# Substitutions in a minibinder against a Chitinophagaceae translational machinery protein

The target is a translational machinery protein from a Chitinophagaceae bacterium, possibly a single domain of it.

Target sequence: MKNKEQKHAGLWIDGKQGVIISNEDGEDYSVTARVDLSESQSGGSEHAMNNGKKTEMAKYFRELSHHLVTYDEILIFGPGQSQEQLQHFLNEDAQFKHKKLTLDSSERLTDPQMLAKVREFYKGK

Starting binder sequence: NPLSLAELERIYKATRAIARRLYRRLAEDPGDEEIEEAYFYVLLDYVFWKQEYERARREAERNQ

Backbone model:
Amino acid sequence: MKNKEQKHAGLWIDGKQGVIISNEDGEDYSVTARVDLSESQSGGSEHAMNNGKKTEMAKYFRELSHHLVTYDEILIFGPGQSQEQLQHFLNEDAQFKHKKLTLDSSERLTDPQMLAKVREFYKGK
Amino acid sequence: NPLSLAELERIYKATRAIARRLYRRLAEDPGDEEIEEAYFYVLLDYVFWKQEYERARREAERNQ
Repeated sequence: MKNKEQKHAGLWIDGKQGVIISNEDGEDYSVTARVDLSESQSGGSEHAMNNGKKTEMAKYFRELSHHLVTYDEILIFGPGQSQEQLQHFLNEDAQFKHKKLTLDSSERLTDPQMLAKVREFYKGK
Repeated sequence: NPLSLAELERIYKATRAIARRLYRRLAEDPGDEEIEEAYFYVLLDYVFWKQEYERARREAERNQ
């Protein structure tokens, strides 16, 4: 089959939440899912990621991966270091081996700003 | 004392190797909850050590 339609998504991510944006069924881009990092009892220390935080962060990244696995190309953007962390996490997952992941830095964005970023990134693709 | 770039590199590669072995074991027995839990724990360790390595590398390059 030639010219198989590529499925595109954007993920805005910070240390608290991820916002998944896609254009399901040929529609314009919209927010299709939100994933929140669960707060754990052990939060608060600046120095180290403790075992409770690691467990919750792993669940958070796993849930994000479940939402992202159906897409062929994913733009991962946002403030801080979460996009790099997630990229490293996903790069070790065979389901993501053939997917195109693009990282970009951004400040905190509103939902309309996130949508605009994703539309512009995929324009002409 | 802060870890050197070489030490960080050694650590992230070691954690990656362990995670990759666990990933292969999990593929052989997908329902093994103990292997799955160990895999994601070590994978997160790798993720954070890789990030520490990259932060240190960028800092060393900036100071040249």

No binder here was made or tested; all structures and binding effects are predictions.

## Y41S + L44F

The first candidate, Y41S + L44F, brought a large predicted loss and had no reliable binding position. In the starting design, binder Y41 hydrogen-bonded to target N51 and touched K54, while binder L44 rested against target M57, A58 and F89. Either substitution could have been responsible.

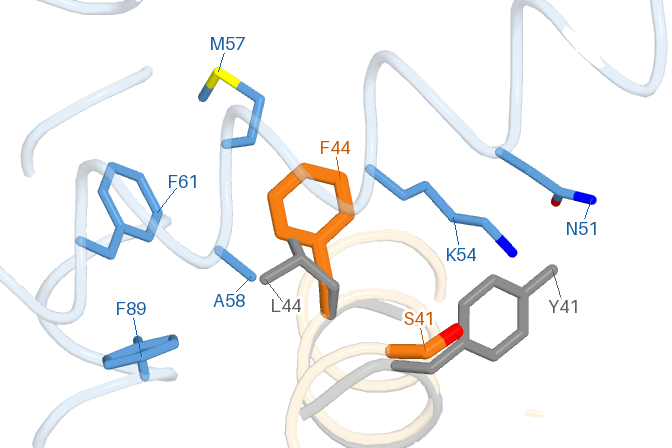
Y41S + L44F near target N51, K54, M57, A58 and F89, with old side chains gray, new ones orange and target residues blue. The close-ups each come from a single predicted structure, whose polar contacts are dashed; the description keeps to bonds found in a majority of the models.

## Y39W + L43K

Predicted binding by Y39W + L43K trailed far behind that of the current lead, still the starting design, and no convincing complex emerged. Binder Y39 had only grazed target E92, whereas L43 lay against target F89 and E92. A charge beside that aromatic ring may have been costly, although the tryptophan's effect could not be separated.

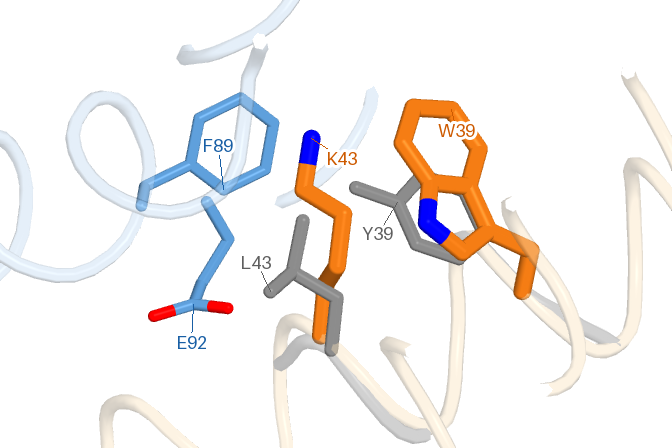
Y39W + L43K, laid onto the earlier design's pose, near target F89 and E92.

## V47I

V47I was predicted to be unfavorable for binding. Isoleucine kept valine's contacts with target Q85, H88 and F89. Elsewhere, binder F40 gained target A58, but binder R16, Q51 and R58 lost contacts with target E92, Q81 and E84, respectively. The extra methyl group may have shifted the binder's seating.

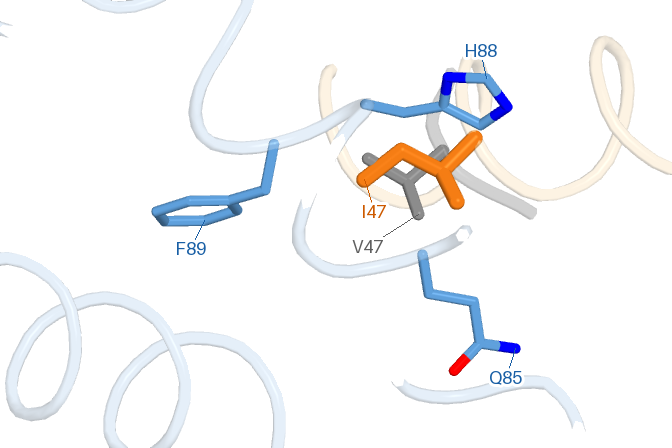
V47I beside target Q85, H88 and F89.

## Y23L + F40Y

For Y23L + F40Y, the computed affinity declined sharply, leaving the binder's placement uncertain. Y23, on the binder's first helix, had touched target D93 and A94 and hydrogen-bonded to the A94 backbone. F40, on its second, had lain against target R62 and F89. Leucine removed a hydrogen-bonding group and tyrosine added one, with neither effect isolated.

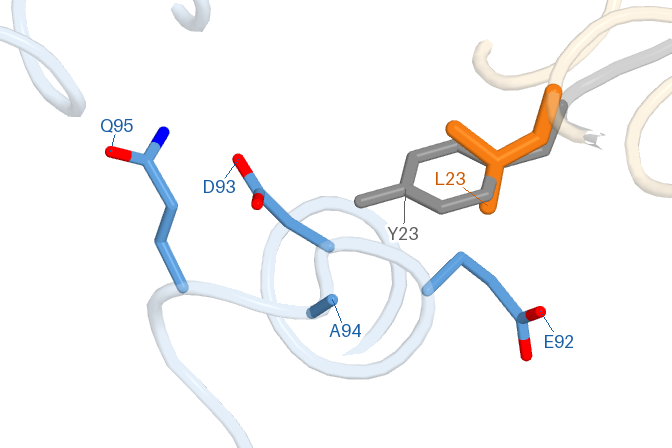
Y23L near target E92, D93, A94 and Q95.

## E36A

The predicted verdict on E36A was a large loss, with no dependable bound arrangement. Binder E36 had formed a salt bridge with target R62. Alanine cannot pair with arginine in this way, which suggested that the bridge helped secure the second helix.

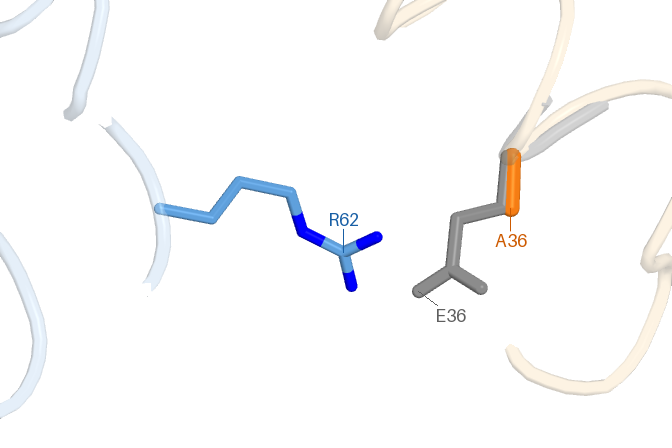
E36A, laid onto the earlier design's pose, near target R62.

## R58Y

Modelled binding by R58Y fell well short of the current lead's, and the complex could not be placed reliably. Binder R58 had formed a salt bridge with target E84. Neutral tyrosine probably suited this acidic neighborhood less, particularly with binder E54 also close to E84.

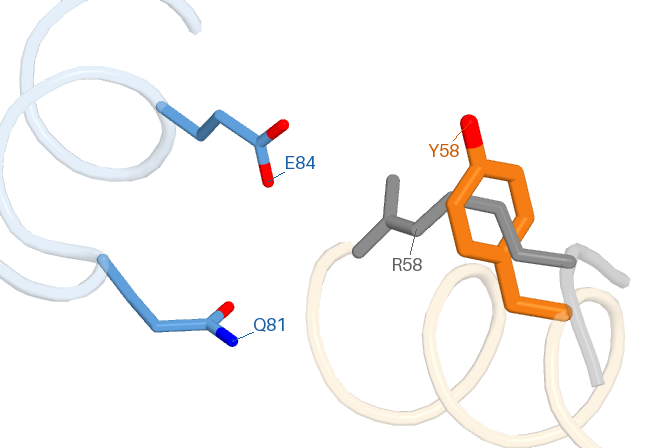
R58Y near target Q81 and E84.

## R16E + F40I

R16E + F40I was strongly unfavorable for predicted binding and yielded no trustworthy complex. Binder R16 had touched target E92, which glutamate might repel. Isoleucine also replaced the binder ring that had covered target R62 and F89. Either change, or both, could explain the loss.

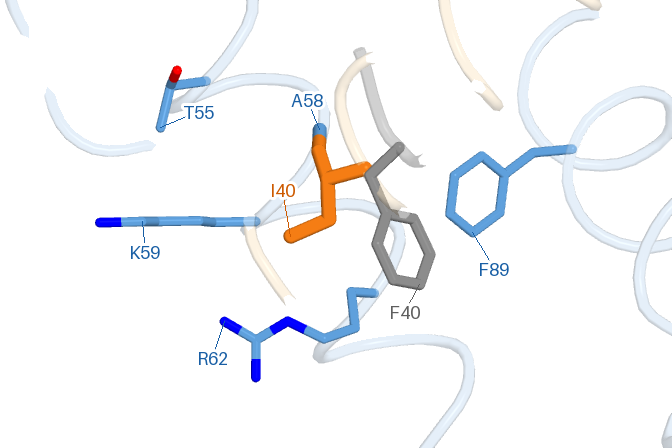
F40I near target T55, A58, K59, R62 and F89.

## Y23L

With Y23L alone, the expected affinity dropped steeply, and the binding position was again uncertain. Leucine lacks tyrosine's reach and cannot reproduce its hydrogen bond to the target A94 backbone. This substitution could by itself account for the earlier Y23L + F40Y result.

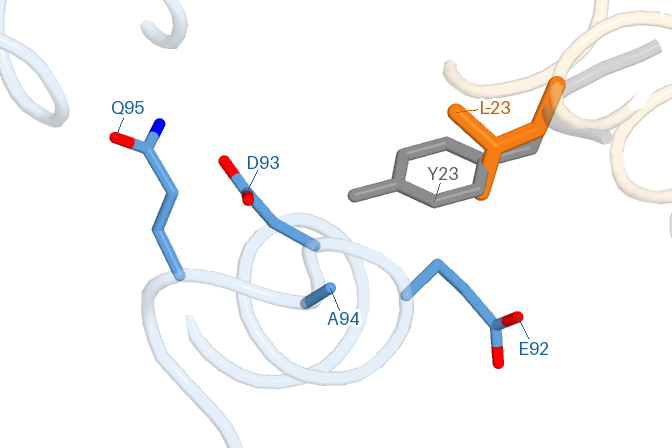
Y23L alongside target E92, D93, A94 and Q95.

## Y41V + Y46F

Y41V + Y46F gave a predicted gain and became the current lead. Binder V41 gave up tyrosine's hydrogen bond to target N51 and only brushed N51, K54 and T55. Binder F46 kept the contacts with target H88 and E92. Elsewhere, binder F40 gained target A58, while Y23 stopped packing against target A94. Neither replaced hydroxyl appeared essential, but the gain could not be assigned to one substitution.

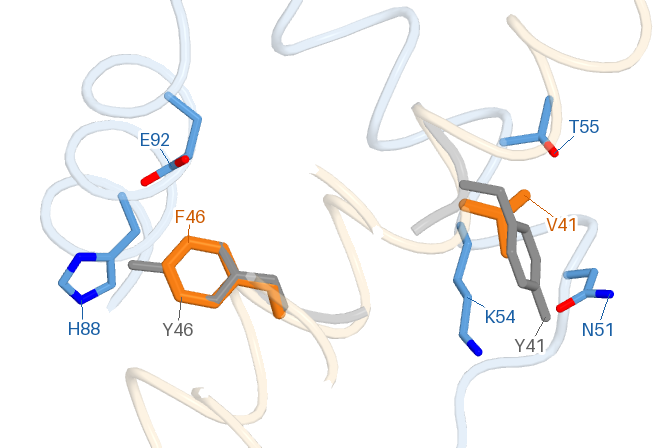
Y41V + Y46F near target N51, K54, T55, H88 and E92.

## Q51M

Predicted binding by Q51M surpassed that of the current lead, and it was carried forward with Y41V + Y46F. Binder Q51 had hydrogen-bonded to target Q81 and Q85. Methionine traded those bonds for packing across target Q81, E84, Q85 and H88, although binder F48 lost touch with Q85. Polar residues also offer nonpolar surface, which the flexible methionine probably covered well.

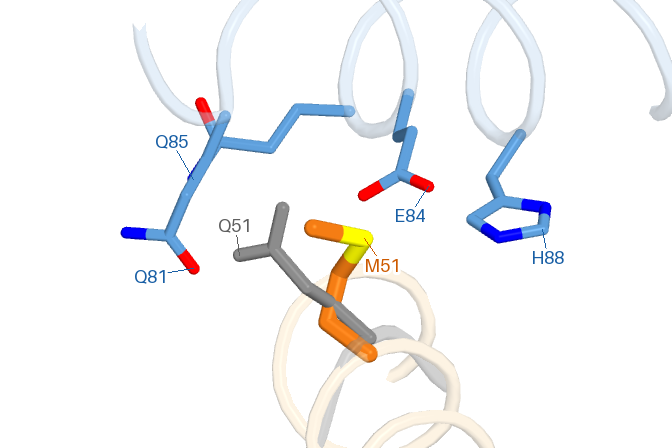
Q51M among target Q81, E84, Q85 and H88.

## L43R

L43R was predicted to be highly unfavorable. Arginine kept leucine's contacts with target F89 and E92 and added a hydrogen bond to the F89 backbone. Binder F48 regained target Q85, but binder R16 and F40 lost target E92 and A58, respectively. The new bond probably could not repay the cost of partly burying a charge.

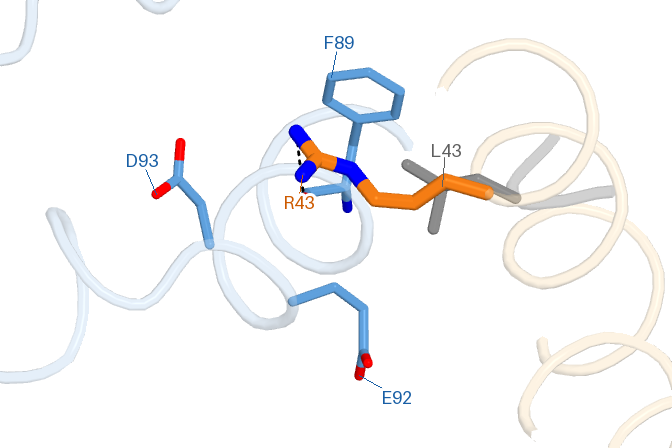
L43R beside target F89, E92 and D93.

## L44F

For L44F, the modelled affinity declined greatly. In the current lead, binder L44 fitted among target K54, M57, A58, F61 and F89. Phenylalanine kept K54, M57 and F61 but lost A58 and F89, suggesting that the rigid ring fitted this hollow poorly. It may also have caused the first candidate's loss.

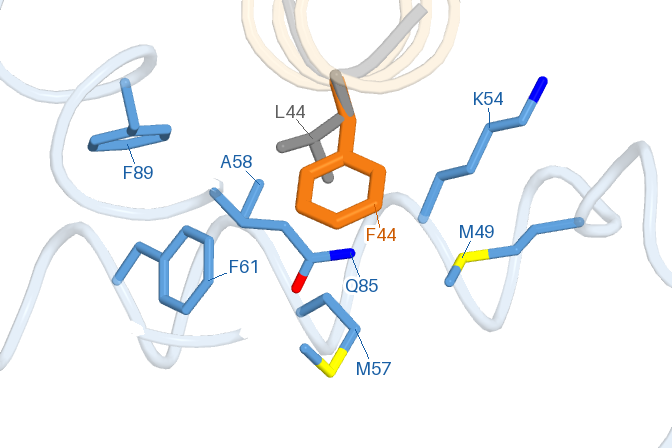
L44F among target K54, M57, A58, F61 and F89.

## F40Y + L43R

The computed verdict on F40Y + L43R was a large loss. Binder Y40 kept target R62 but lost A58 and F89, while R43 again bonded to the target F89 backbone. Binder E36, E37 and V41 gained contacts with target R62, T55 and K54, respectively, but binder R16 and R20 both lost target E92. Since L43R alone had been costly, tyrosine's share remained unclear.

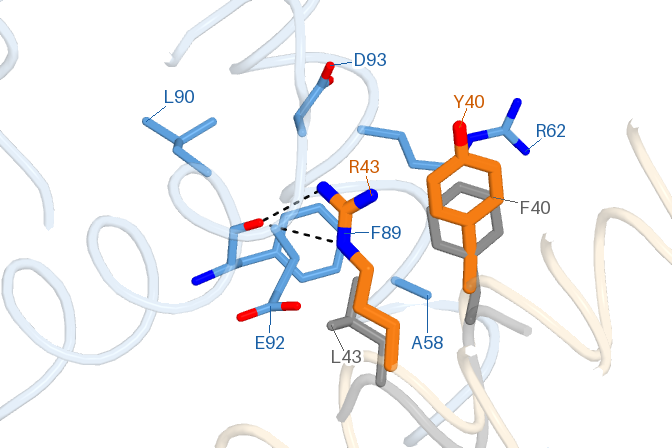
F40Y + L43R near target A58, R62, F89 and E92.

## F48L

Predicted binding by F48L trailed that of the current lead. Binder F48 had no consistent target contact, whereas leucine touched target E46 and Q85. However, binder R16 and R20 lost target E92, and binder F40 lost target A58. The local contacts did not explain these distant losses.

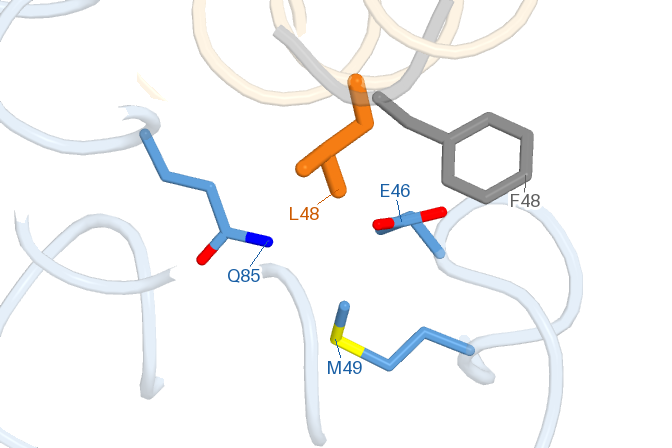
F48L near target E46, M49 and Q85.

## V47L + E54S

V47L + E54S was very unfavorable for modelled binding, with no credible placement on the target. Binder V47 had nestled against target Q85, H88 and F89, and binder E54 had hydrogen-bonded to H88. Leucine may have crowded the site, and serine was probably too short to keep the bond, but their effects were not separated.

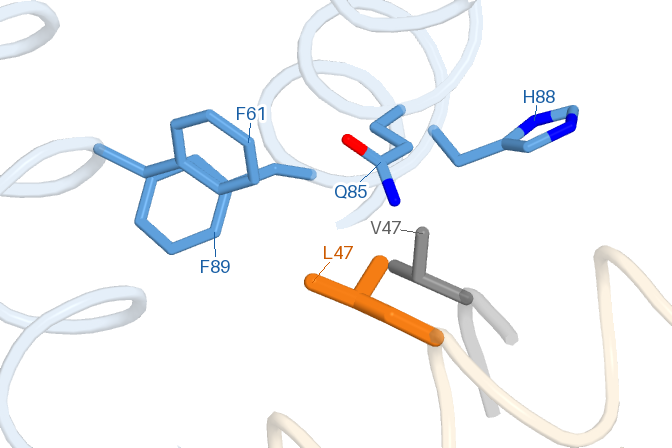
V47L near target F61, Q85, H88 and F89.

## E36P

For E36P, the predicted affinity declined. Proline lost the salt bridge to target R62 and made no lasting target contact. Together with E36A, made in an earlier background, this pointed to the value of an acidic side chain here.

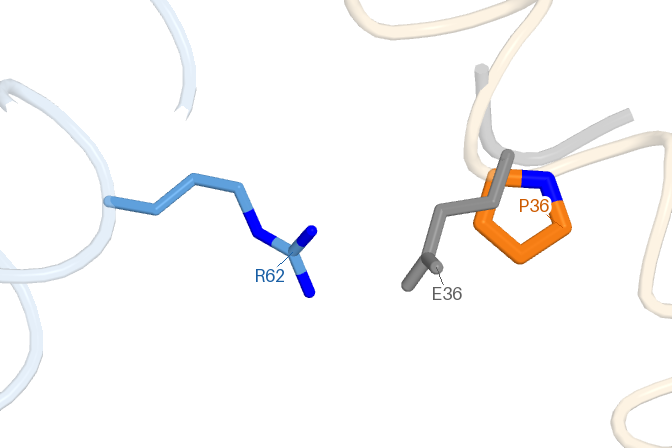
E36P near target R62.

## The final design

The best design carried Y41V + Y46F + Q51M. Its interface was modelled with confidence, and its predicted binding was far better than that of the starting design.

Final binder sequence: NPLSLAELERIYKATRAIARRLYRRLAEDPGDEEIEEAYFVVLLDFVFWKMEYERARREAERNQ

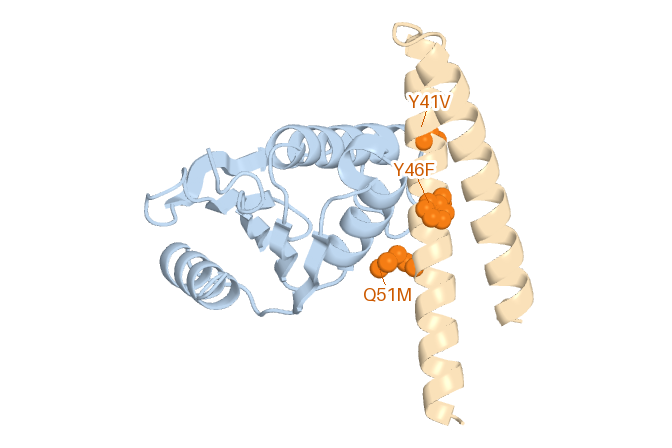
The final complex, with the target pale blue, the binder pale orange and side chains that differ from the start as orange spheres.

## What the target wants from a binder

The predictions favored a closely fitted nonpolar core on the binder's second helix, with F40, L43, L44 and V47 gathered around target F89. Leucine suited positions 43 and 44, and valine suited 47. Methionine at 51 extended the packing across target Q81, E84, Q85 and H88. Valine at 41 and phenylalanine at 46 were favored as a pair.

Around this core, the predictions favored binder Y23 for its bond to the target A94 backbone and an acidic residue at 36 facing target R62. Binder R20 and D45 also formed salt bridges with target E92 and K54, respectively, although neither was varied. Binder F48 and R58 fared better than their replacements, despite having no steady contact in the final model.

The changes to avoid, according to the predictions, were positive charge at binder position 43, added bulk at 44 or 47, and removal of the Y23 ring or the E36 charge.